# A nanobody on the helical surface of UPF0342 protein F8154_03390

Let's begin with the surface the binder covers. Our target, UPF0342 protein F8154_03390 from Eubacteriales, offers mostly helices, where aromatic and methionine side chains lie among glutamines and charged residues, along with a loop near its C-terminus.

The target sequence: MNPYDYAHQLARALKNSEEYKNYKQLEEKINGNPEIKNTMNDFRRRQFEVQSAQMMGKTVEEEKITKLQELHNILMKDRIISEFMESEFRLTQMMSDIYKILGEALELDFSFGQD

The starting nanobody: QVQLVESGGGLVQPGGSLRLSCVASGFVFFLGFGFVEGWFRQAPGKEREGLSRIQVGRVTFTSYSDSVKGRFTISRDNAKNTVYLQMNSLKPEDTAVYYCARPGSSYYFPNEYKYWGQGTQVTVSS

Co-folded model of the target and the binder:
Amino acid sequence: MNPYDYAHQLARALKNSEEYKNYKQLEEKINGNPEIKNTMNDFRRRQFEVQSAQMMGKTVEEEKITKLQELHNILMKDRIISEFMESEFRLTQMMSDIYKILGEALELDFSFGQD
Amino acid sequence: QVQLVESGGGLVQPGGSLRLSCVASGFVFFLGFGFVEGWFRQAPGKEREGLSRIQVGRVTFTSYSDSVKGRFTISRDNAKNTVYLQMNSLKPEDTAVYYCARPGSSYYFPNEYKYWGQGTQVTVSS
Repeated sequence: MNPYDYAHQLARALKNSEEYKNYKQLEEKINGNPEIKNTMNDFRRRQFEVQSAQMMGKTVEEEKITKLQELHNILMKDRIISEFMESEFRLTQMMSDIYKILGEALELDFSFGQD
Repeated sequence: QVQLVESGGGLVQPGGSLRLSCVASGFVFFLGFGFVEGWFRQAPGKEREGLSRIQVGRVTFTSYSDSVKGRFTISRDNAKNTVYLQMNSLKPEDTAVYYCARPGSSYYFPNEYKYWGQGTQVTVSS
């Protein structure tokens, strides 16, 4: 069996994993709730704006940083959002472990969501 | 480790165009944020300047510094793991070494650029 056949088998195993299934179920709940979805999108947009301003050497008003922290705290109080973020972390960790296995086996430097 | 390699620099006349490429070996992908890269430049005797940032996930965001907005366009080809900077209407003050960079794996606030290329020289001169 060639490497591409095994890659397809891995993809199927990943899609059947609890980590992936849990992530997708929670993602569907979020997408089915416009209020939650819009709040999360607003947070990500604001986060991008602050990070871009910082990258470009612009002074970011303390109010914008405080607002971003407030939005994060609000999101984490929501049970569905907090479970979704944990599911993202778990799936990211599984992917990181897979890339680490490949990198060690091939003596190549792979990374996924890690320093 | 993640390695970034810039290419496409060179000598060009004012008003000209160049397209820079940044190819990565390895992946840094943040579930929820997608791929995040930025372009920077540094002219002799000056501090490194952030020019443009791209985040490609469920939604794509781009941003540009005032000095390049309207003239430069950032884009990404995910299949090739390559980030581009299309530079139009080049001016002598655009002369610098150009770098691409990727943030580290801080899930919450991925705002620190950890991985840098060695740079490509762009010279705009008549």

We number each chain sequentially, without an antibody scheme. At the outset, the binder's CDR2 sits over target Phe48, its framework covers target Met55 and Met56, and CDR1 and CDR3 reach both the helices and the terminal loop. Every change is made in the binder, on the best design so far. All structures and binding outcomes here are computed, not measured.

## Round 1

We change Phe33 to Ser and Gly38 to Phe in CDR1, and Asn111 to Tyr in CDR3. The bottom line is poorer predicted binding.

Originally, Phe33 rests on target Gln47, Gly38 grazes target Met55, and Asn111 brushes target Gln51 and Gln54. The variant cannot be placed reliably, so we can only suspect that losing one ring and inserting others upsets the fit. We keep the starting design.

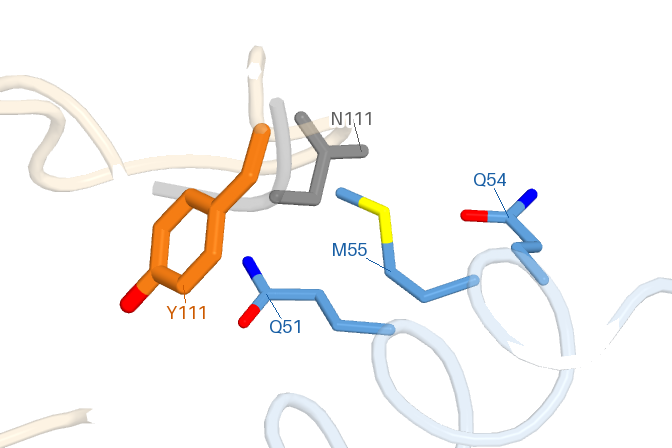
Asn111 to Tyr beside target Gln51, Gln54 and Met55, with the old side chain gray, the new one orange and target residues blue. These views use one predicted model apiece and draw its polar contacts as dashes; the text counts only contacts that most of the models share.

## Round 2

Next come Leu31 to His in CDR1 and Thr62 to Tyr in CDR2. These would seem to leave predicted affinity about where it was.

Leu31 lies against target Leu91, whereas histidine finds no lasting partner. Position 62 only skims target Phe48 either way. CDR1 loses other packing, but binder Phe30 picks up target Met95 and binder Arg53 hydrogen-bonds to target Ser52, perhaps compensating. Neither change is kept.

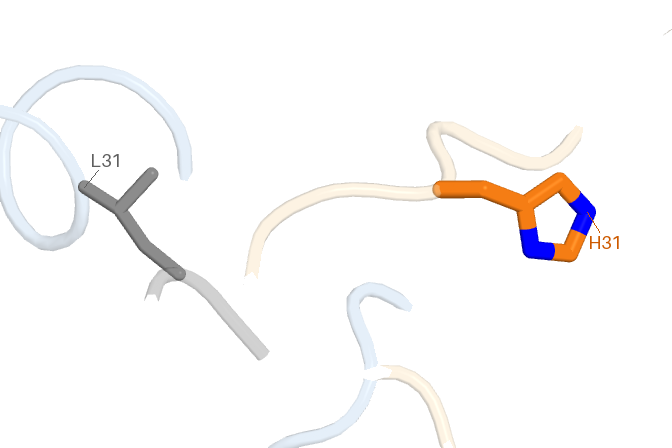
Leu31 to His, with the old binder laid onto the new pose and no target residue near enough to draw.

## Round 3

Arg53 to Lys and Thr62 to Leu in CDR2, with Pro110 to Trp in CDR3, are expected to leave binding roughly as is.

Like arginine, lysine lies along target Phe48, Ser52 and Met55 and hydrogen-bonds to target Gln51, suggesting that either long, positively tipped chain can serve. Leu62 stays peripheral, and Trp110 gives up proline's packing on target Gln51. The starting design stands.

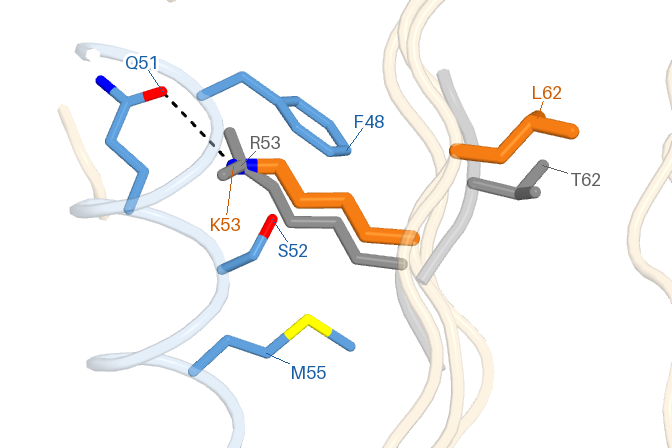
Arg53 to Lys and Thr62 to Leu, with target Phe48, Gln51, Ser52 and Met55.

## Round 4

Now each CDR gets a change: Leu31 to Gly, Phe61 to Glu and Tyr113 to Phe. The net result is poorer modelled binding, so we keep none.

The old side chains cover, respectively, target Leu91, target Arg45 and Phe48, and target Met55. No dependable pose emerges for the variant. Glutamate might look like a partner for target Arg45, but it and glycine both remove nonpolar surface, a plausible cost.

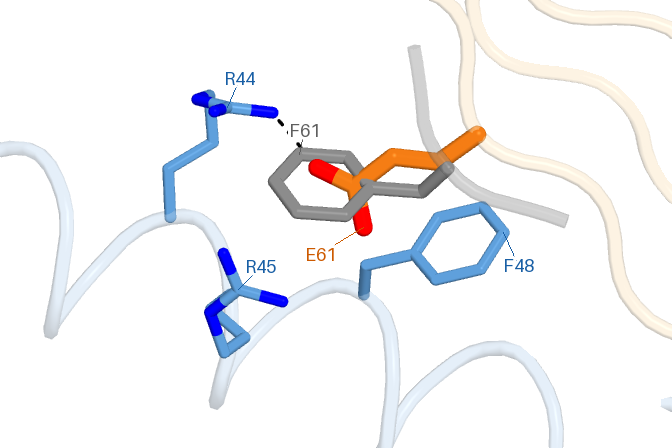
Phe61 to Glu near target Arg44, Arg45 and Phe48.

## Round 5

Take Gly38 to Arg together with Tyr107 to Asn in CDR3. It would seem that computed affinity ends up far lower, and the pair is dropped.

Beforehand, Gly38 only grazes target Met55, and Tyr107 target Met85 and Glu88. Afterwards, the binder's placement is uncertain. Such light contacts don't explain so large a loss, though arginine may lack room where glycine sits.

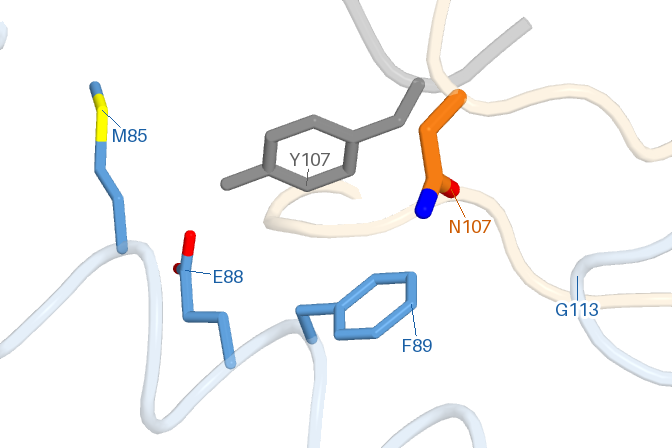
Tyr107 to Asn, with the variant laid onto the earlier pose beside target Met85, Glu88, Phe89 and Gly113.

## Round 6

Gly38 to Gln, with Ser105 to Arg and Tyr108 to Trp in CDR3, is expected to weaken binding.

Little Ser105 hydrogen-bonds to target Asp115, while Tyr108 leans on target His72 and bonds through its backbone to target Gln47. Every replacement is bulkier, so crowding is possible, but without a trustworthy pose we cannot locate it. We stay with the start.

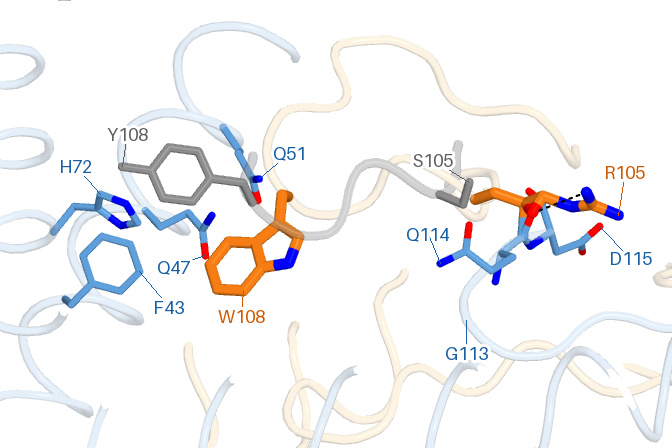
Ser105 to Arg and Tyr108 to Trp among target residues including Gln47, His72, Gln114 and Asp115.

## Round 7

Here we have Leu31 to Met, Ser105 to Asn and, also in CDR3, Lys114 to Glu. The bottom line on this set is poorer predicted binding.

Lys114 forms a salt bridge with target Asp115, which glutamate could turn into repulsion. That remains a guess: the new contacts are unresolved, and the binder's contacts with target Leu91 and Gln114 are also at stake. Nothing carries forward.

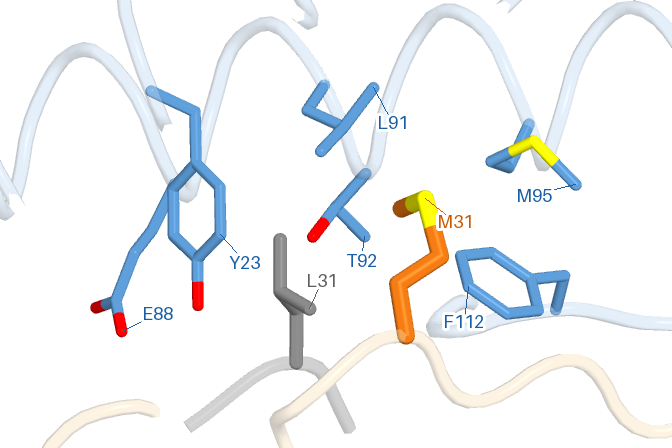
Leu31 to Met, with the variant laid onto the earlier pose near target Tyr23, Glu88, Leu91 and Thr92.

## Round 8

Consider Phe27 to Asn in CDR1, with Arg53 to Trp and Thr62 to Val. Modelled affinity appears to come out lower, so we set them aside.

Phe27 normally sits on target Tyr99, and Thr62 hardly reaches the target. The variant has no well-defined position. Asparagine offers less packing surface, and rigid tryptophan may be unable to follow arginine's path across target Phe48 to Gln51.

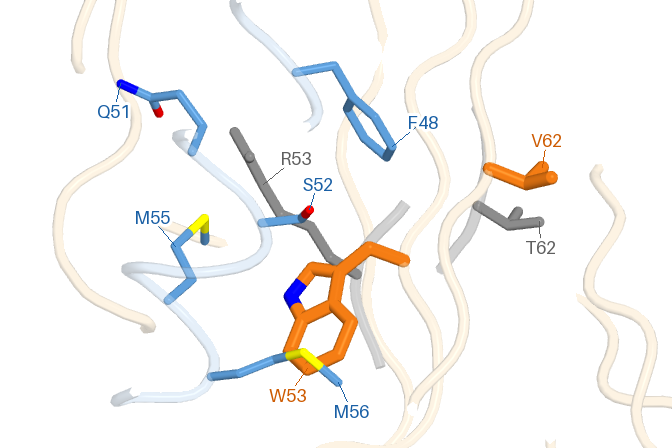
Arg53 to Trp and Thr62 to Val, with target Phe48, Gln51, Ser52, Met55 and Met56.

## Round 9

Leu31 to Phe, Gln55 to Tyr in CDR2, and Lys114 to Asn are expected to leave binding much the same.

Tyr55 keeps glutamine's packing on target Phe48. Phe31 loses hold of target Leu91, though binder Phe33 takes up that contact. Asn114 merely brushes target Asp115, so the salt bridge looks dispensable in this combination. We retain the starting design.

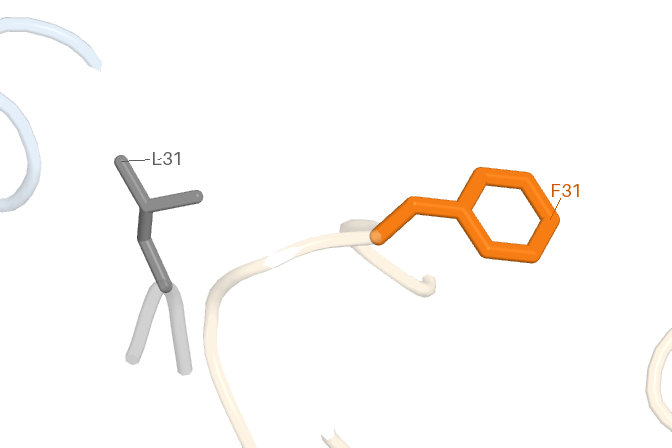
Leu31 to Phe, with the old binder laid onto the new pose and no target residue within drawing range.

## Round 10

We try Phe33 to His, Gln55 to Trp and Ser105 to Lys. In short, predicted binding is essentially unaffected.

His33 lets go of target Gln47, and Lys105 touches target Gln114 and Asp115 without serine's hydrogen bonds. Trp55 still lies on target Phe48, again suggesting room for a ring there. These changes are not adopted.

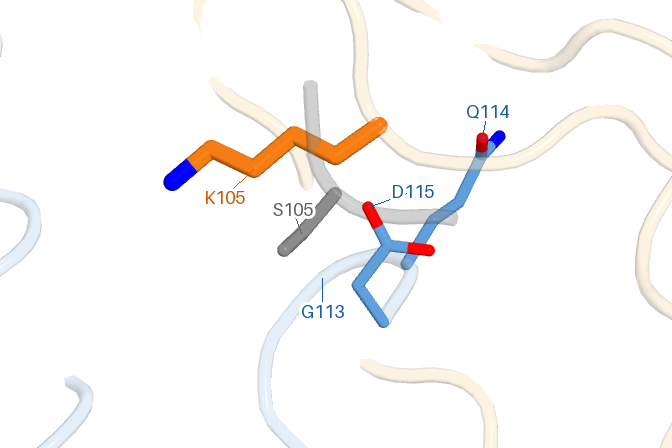
Ser105 to Lys beside target Gly113, Gln114 and Asp115.

## Round 11

What about Leu31 to Val, Gln55 to Gly and, in CDR3, Phe109 to Tyr? They would seem to leave predicted affinity lower.

Valine and glycine shorten side chains that reach target Leu91 and Phe48. Tyrosine adds a hydroxyl to a ring resting on target Gln47 and Leu68. Any of these could hurt, and the pose is too uncertain to choose among them. The start remains the best design so far.

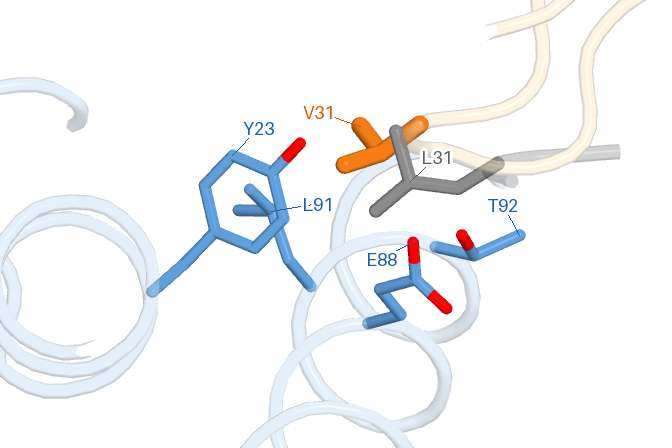
Leu31 to Val near target Tyr23, Glu88, Leu91 and Thr92.

## Round 12

Gly38 to Arg, with Phe109 to Leu and Tyr115 to Phe in CDR3, is expected to weaken binding greatly. We discard the set.

Leucine removes the ring beside target Gln47 and Leu68, while Tyr115 has only a glancing contact with target Asp115 to lose. We get no reliable new contacts. Notice, though, that every replacement of Gly38 accompanies a loss, largest with arginine. Space there may be tight, although no round changes it alone.

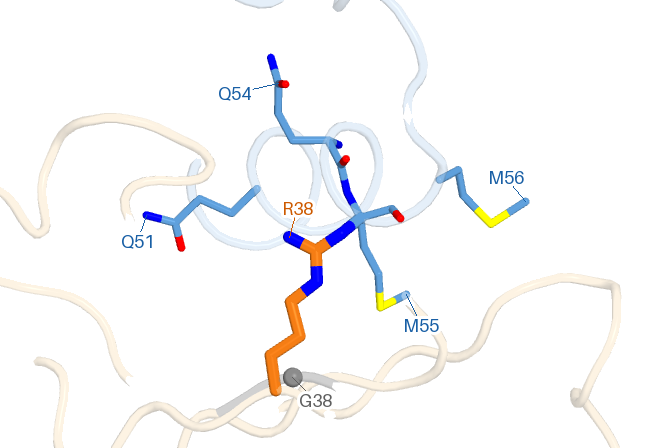
Gly38 to Arg beside target Gln51, Gln54, Met55 and Met56.

## Round 13

Now we change Leu31 to Ile and Tyr108 to Phe. The bottom line is improved predicted binding, and this becomes the best design so far.

Where leucine covers target Leu91, isoleucine nestles among target Tyr23, Glu88, Leu91 and Thr92, and its backbone hydrogen-bonds to that threonine. Phe108 loses the bond to target Gln47 and the packing on target His72, and binder Ser105 loses hydrogen bonds to target Asp115. Isoleucine's branching may suit this patch enough to outweigh those losses, but the result belongs to the pair.

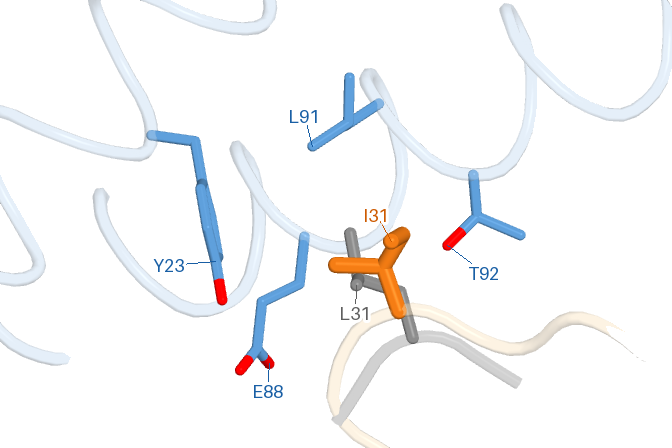
Leu31 to Ile with target Tyr23, Glu88, Leu91 and Thr92.

## Round 14

On that design we make Gly26 to Phe and Phe30 to His in CDR1, and Phe61 to Tyr. It would seem that computed affinity is higher, so all three carry forward.

Tyr61 preserves the packing on target Arg44, Arg45 and Phe48, and its hydroxyl bonds to the backbone of target Asn41. His30 turns a faint touch on target Thr92 into packing, and Phe26 just reaches target Asp109 and Phe110. Together these gains apparently outweigh binder Arg58 losing its salt bridge to target Glu27.

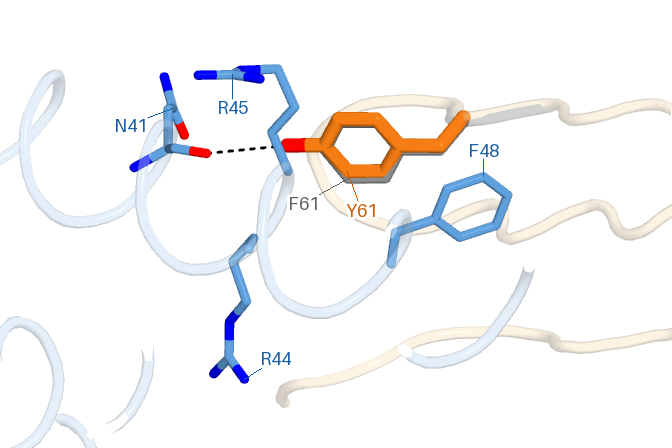
Phe61 to Tyr with target Asn41, Arg44, Arg45 and Phe48.

## Round 15

Ile31 to Asp, Thr62 to Val and Phe108 to Tyr are expected to weaken binding.

Asp31 gains a salt bridge to target Arg44 but abandons isoleucine's whole patch, including the bond to target Thr92. Tyr108 regains its contacts with target Gln47 and His72, and Val62 stays marginal. A charge pair seems a poor trade for that nonpolar fit. We keep the round 14 design.

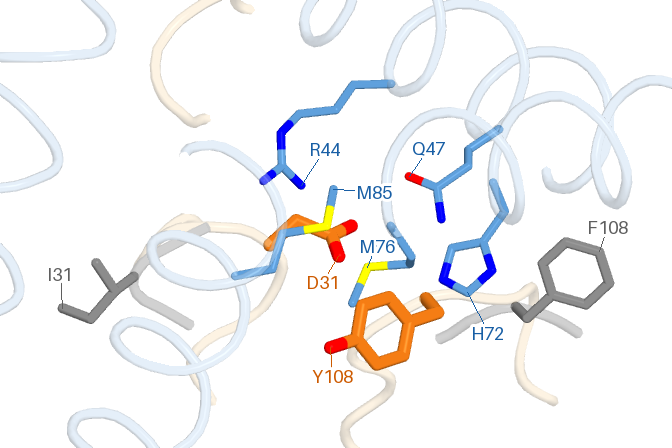
Phe108 to Tyr and Ile31 to Asp, with the old binder laid onto the new pose near target Arg44, Gln47, His72, Met76 and Met85.

## Round 16

Next are Arg53 to Gly and Arg58 to Lys in CDR2, with Ser105 to Thr. The upshot is poorer modelled binding, and none is kept.

Gly53 loses arginine's packing and its bond to target Gln51. Arg58, by now engaging target Tyr23, Phe84 and Glu88, gives way to a lysine that pairs with target Glu27. Thr105 loses target Gln114. The whole pose shifts, perhaps because CDR2 has lost its anchors.

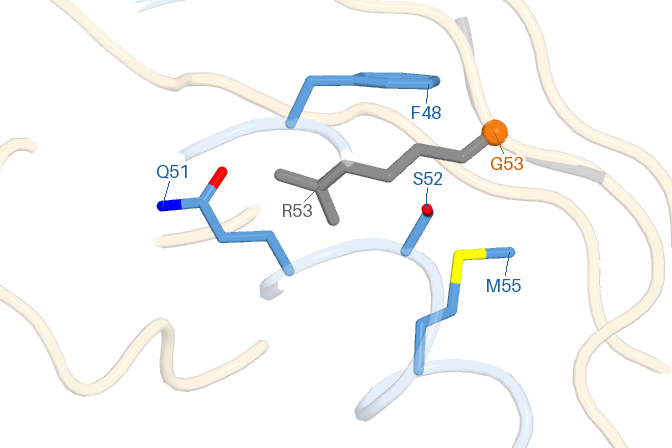
Arg53 to Gly beside target Phe48, Gln51, Ser52 and Met55.

## Round 17

We turn to His30 to Phe, Ile31 to Leu and Asn111 to Ser. These appear to leave predicted affinity far lower.

Phe30 comes away from target Thr92, and Leu31 retains only target Glu88 and Leu91, suggesting again that shape matters at position 31. Asn111, which in the best design so far bonds to the backbone of target Gln54 and Met55, becomes a shorter serine with no stable contact. Each loss may contribute. The round 14 design stands.

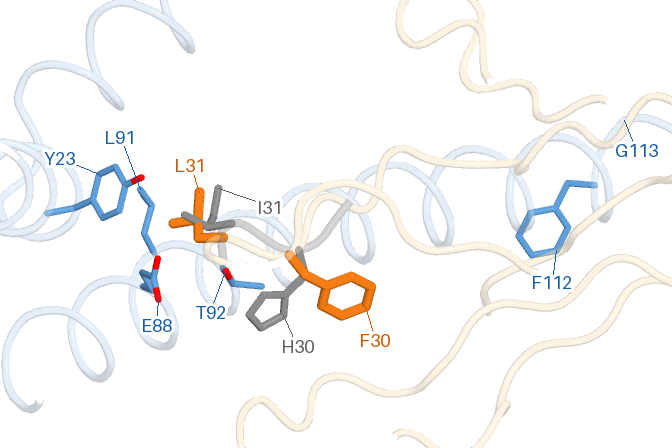
Ile31 to Leu and His30 to Phe, with target Tyr23, Glu88, Leu91, Thr92, Phe112 and Gly113.

## Round 18

Val28 to Thr in CDR1, with Tyr107 to His and Tyr113 to Phe, is expected to improve binding.

Tyr107 offers a backbone bond to target Gln51, whereas His107 hydrogen-bonds to target Glu86 and lies against it and target Phe89. A small polar ring plausibly suits that acidic and aromatic pair. Phe113 stays on target Met55, and Thr28 makes no lasting contact. Nearby, binder Phe108 gains target Met85, and the backbone of binder Pro110 bonds to target Gln51. We keep all three changes, without crediting any one alone.

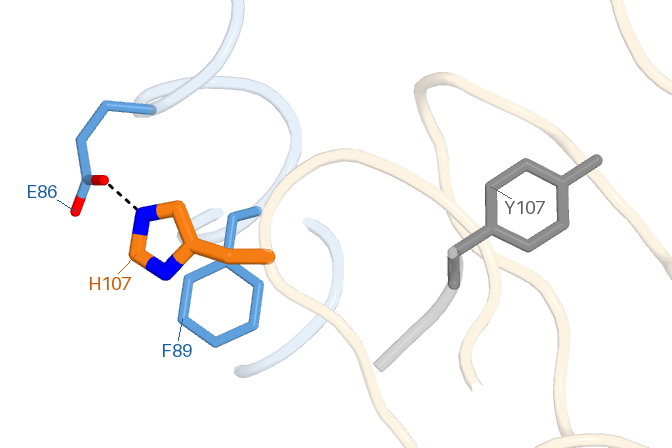
Tyr107 to His, with the old binder laid onto the new pose beside target Glu86 and Phe89.

## What this target wants from a binder

The round 18 design is the best overall, combining the changes of rounds 13, 14 and 18. It is predicted to bind far better than the start, with moderate confidence in its interface.

Its sequence: QVQLVESGGGLVQPGGSLRLSCVASFFTFHIGFGFVEGWFRQAPGKEREGLSRIQVGRVTYTSYSDSVKGRFTISRDNAKNTVYLQMNSLKPEDTAVYYCARPGSSHFFPNEFKYWGQGTQVTVSS

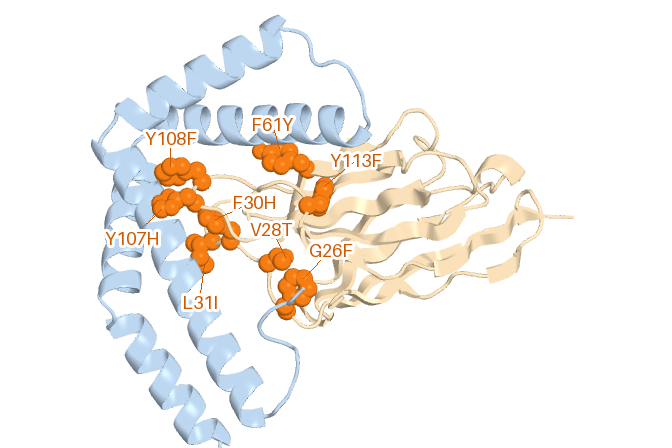
The whole final complex, with the target pale blue, the binder pale orange and side chains that differ from the start as orange spheres.

So what do the predictions favor? In CDR1, they favor isoleucine at 31, fitted against target Tyr23, Glu88, Leu91 and Thr92, with binder His30 alongside. Around target Phe48, they favor a long, hydrogen-bonding arginine or lysine at binder position 53, glutamine or a ring at 55, and an aromatic at 61, where tyrosine can reach the target backbone. Binder Arg58 ties into target Tyr23 and Glu88, despite sitting near the like charge of target Arg44.

In CDR3, the favored design sets a small polar ring at 107 against target Glu86 and Phe89. Phenylalanine at 108 covers target Met76 and Met85, at 109 target Gln47, and at 113 target Met55, helped by the binder's framework Phe40.

The predictions disfavor designs with bulk at binder position 38, glycine or tryptophan at 53, glycine at 31 or 55, or an acid at 31, 61 or 114. Since every change comes in company, these preferences are inferences, but they point toward closely fitted nonpolar packing on the helices, supported by hydrogen bonds.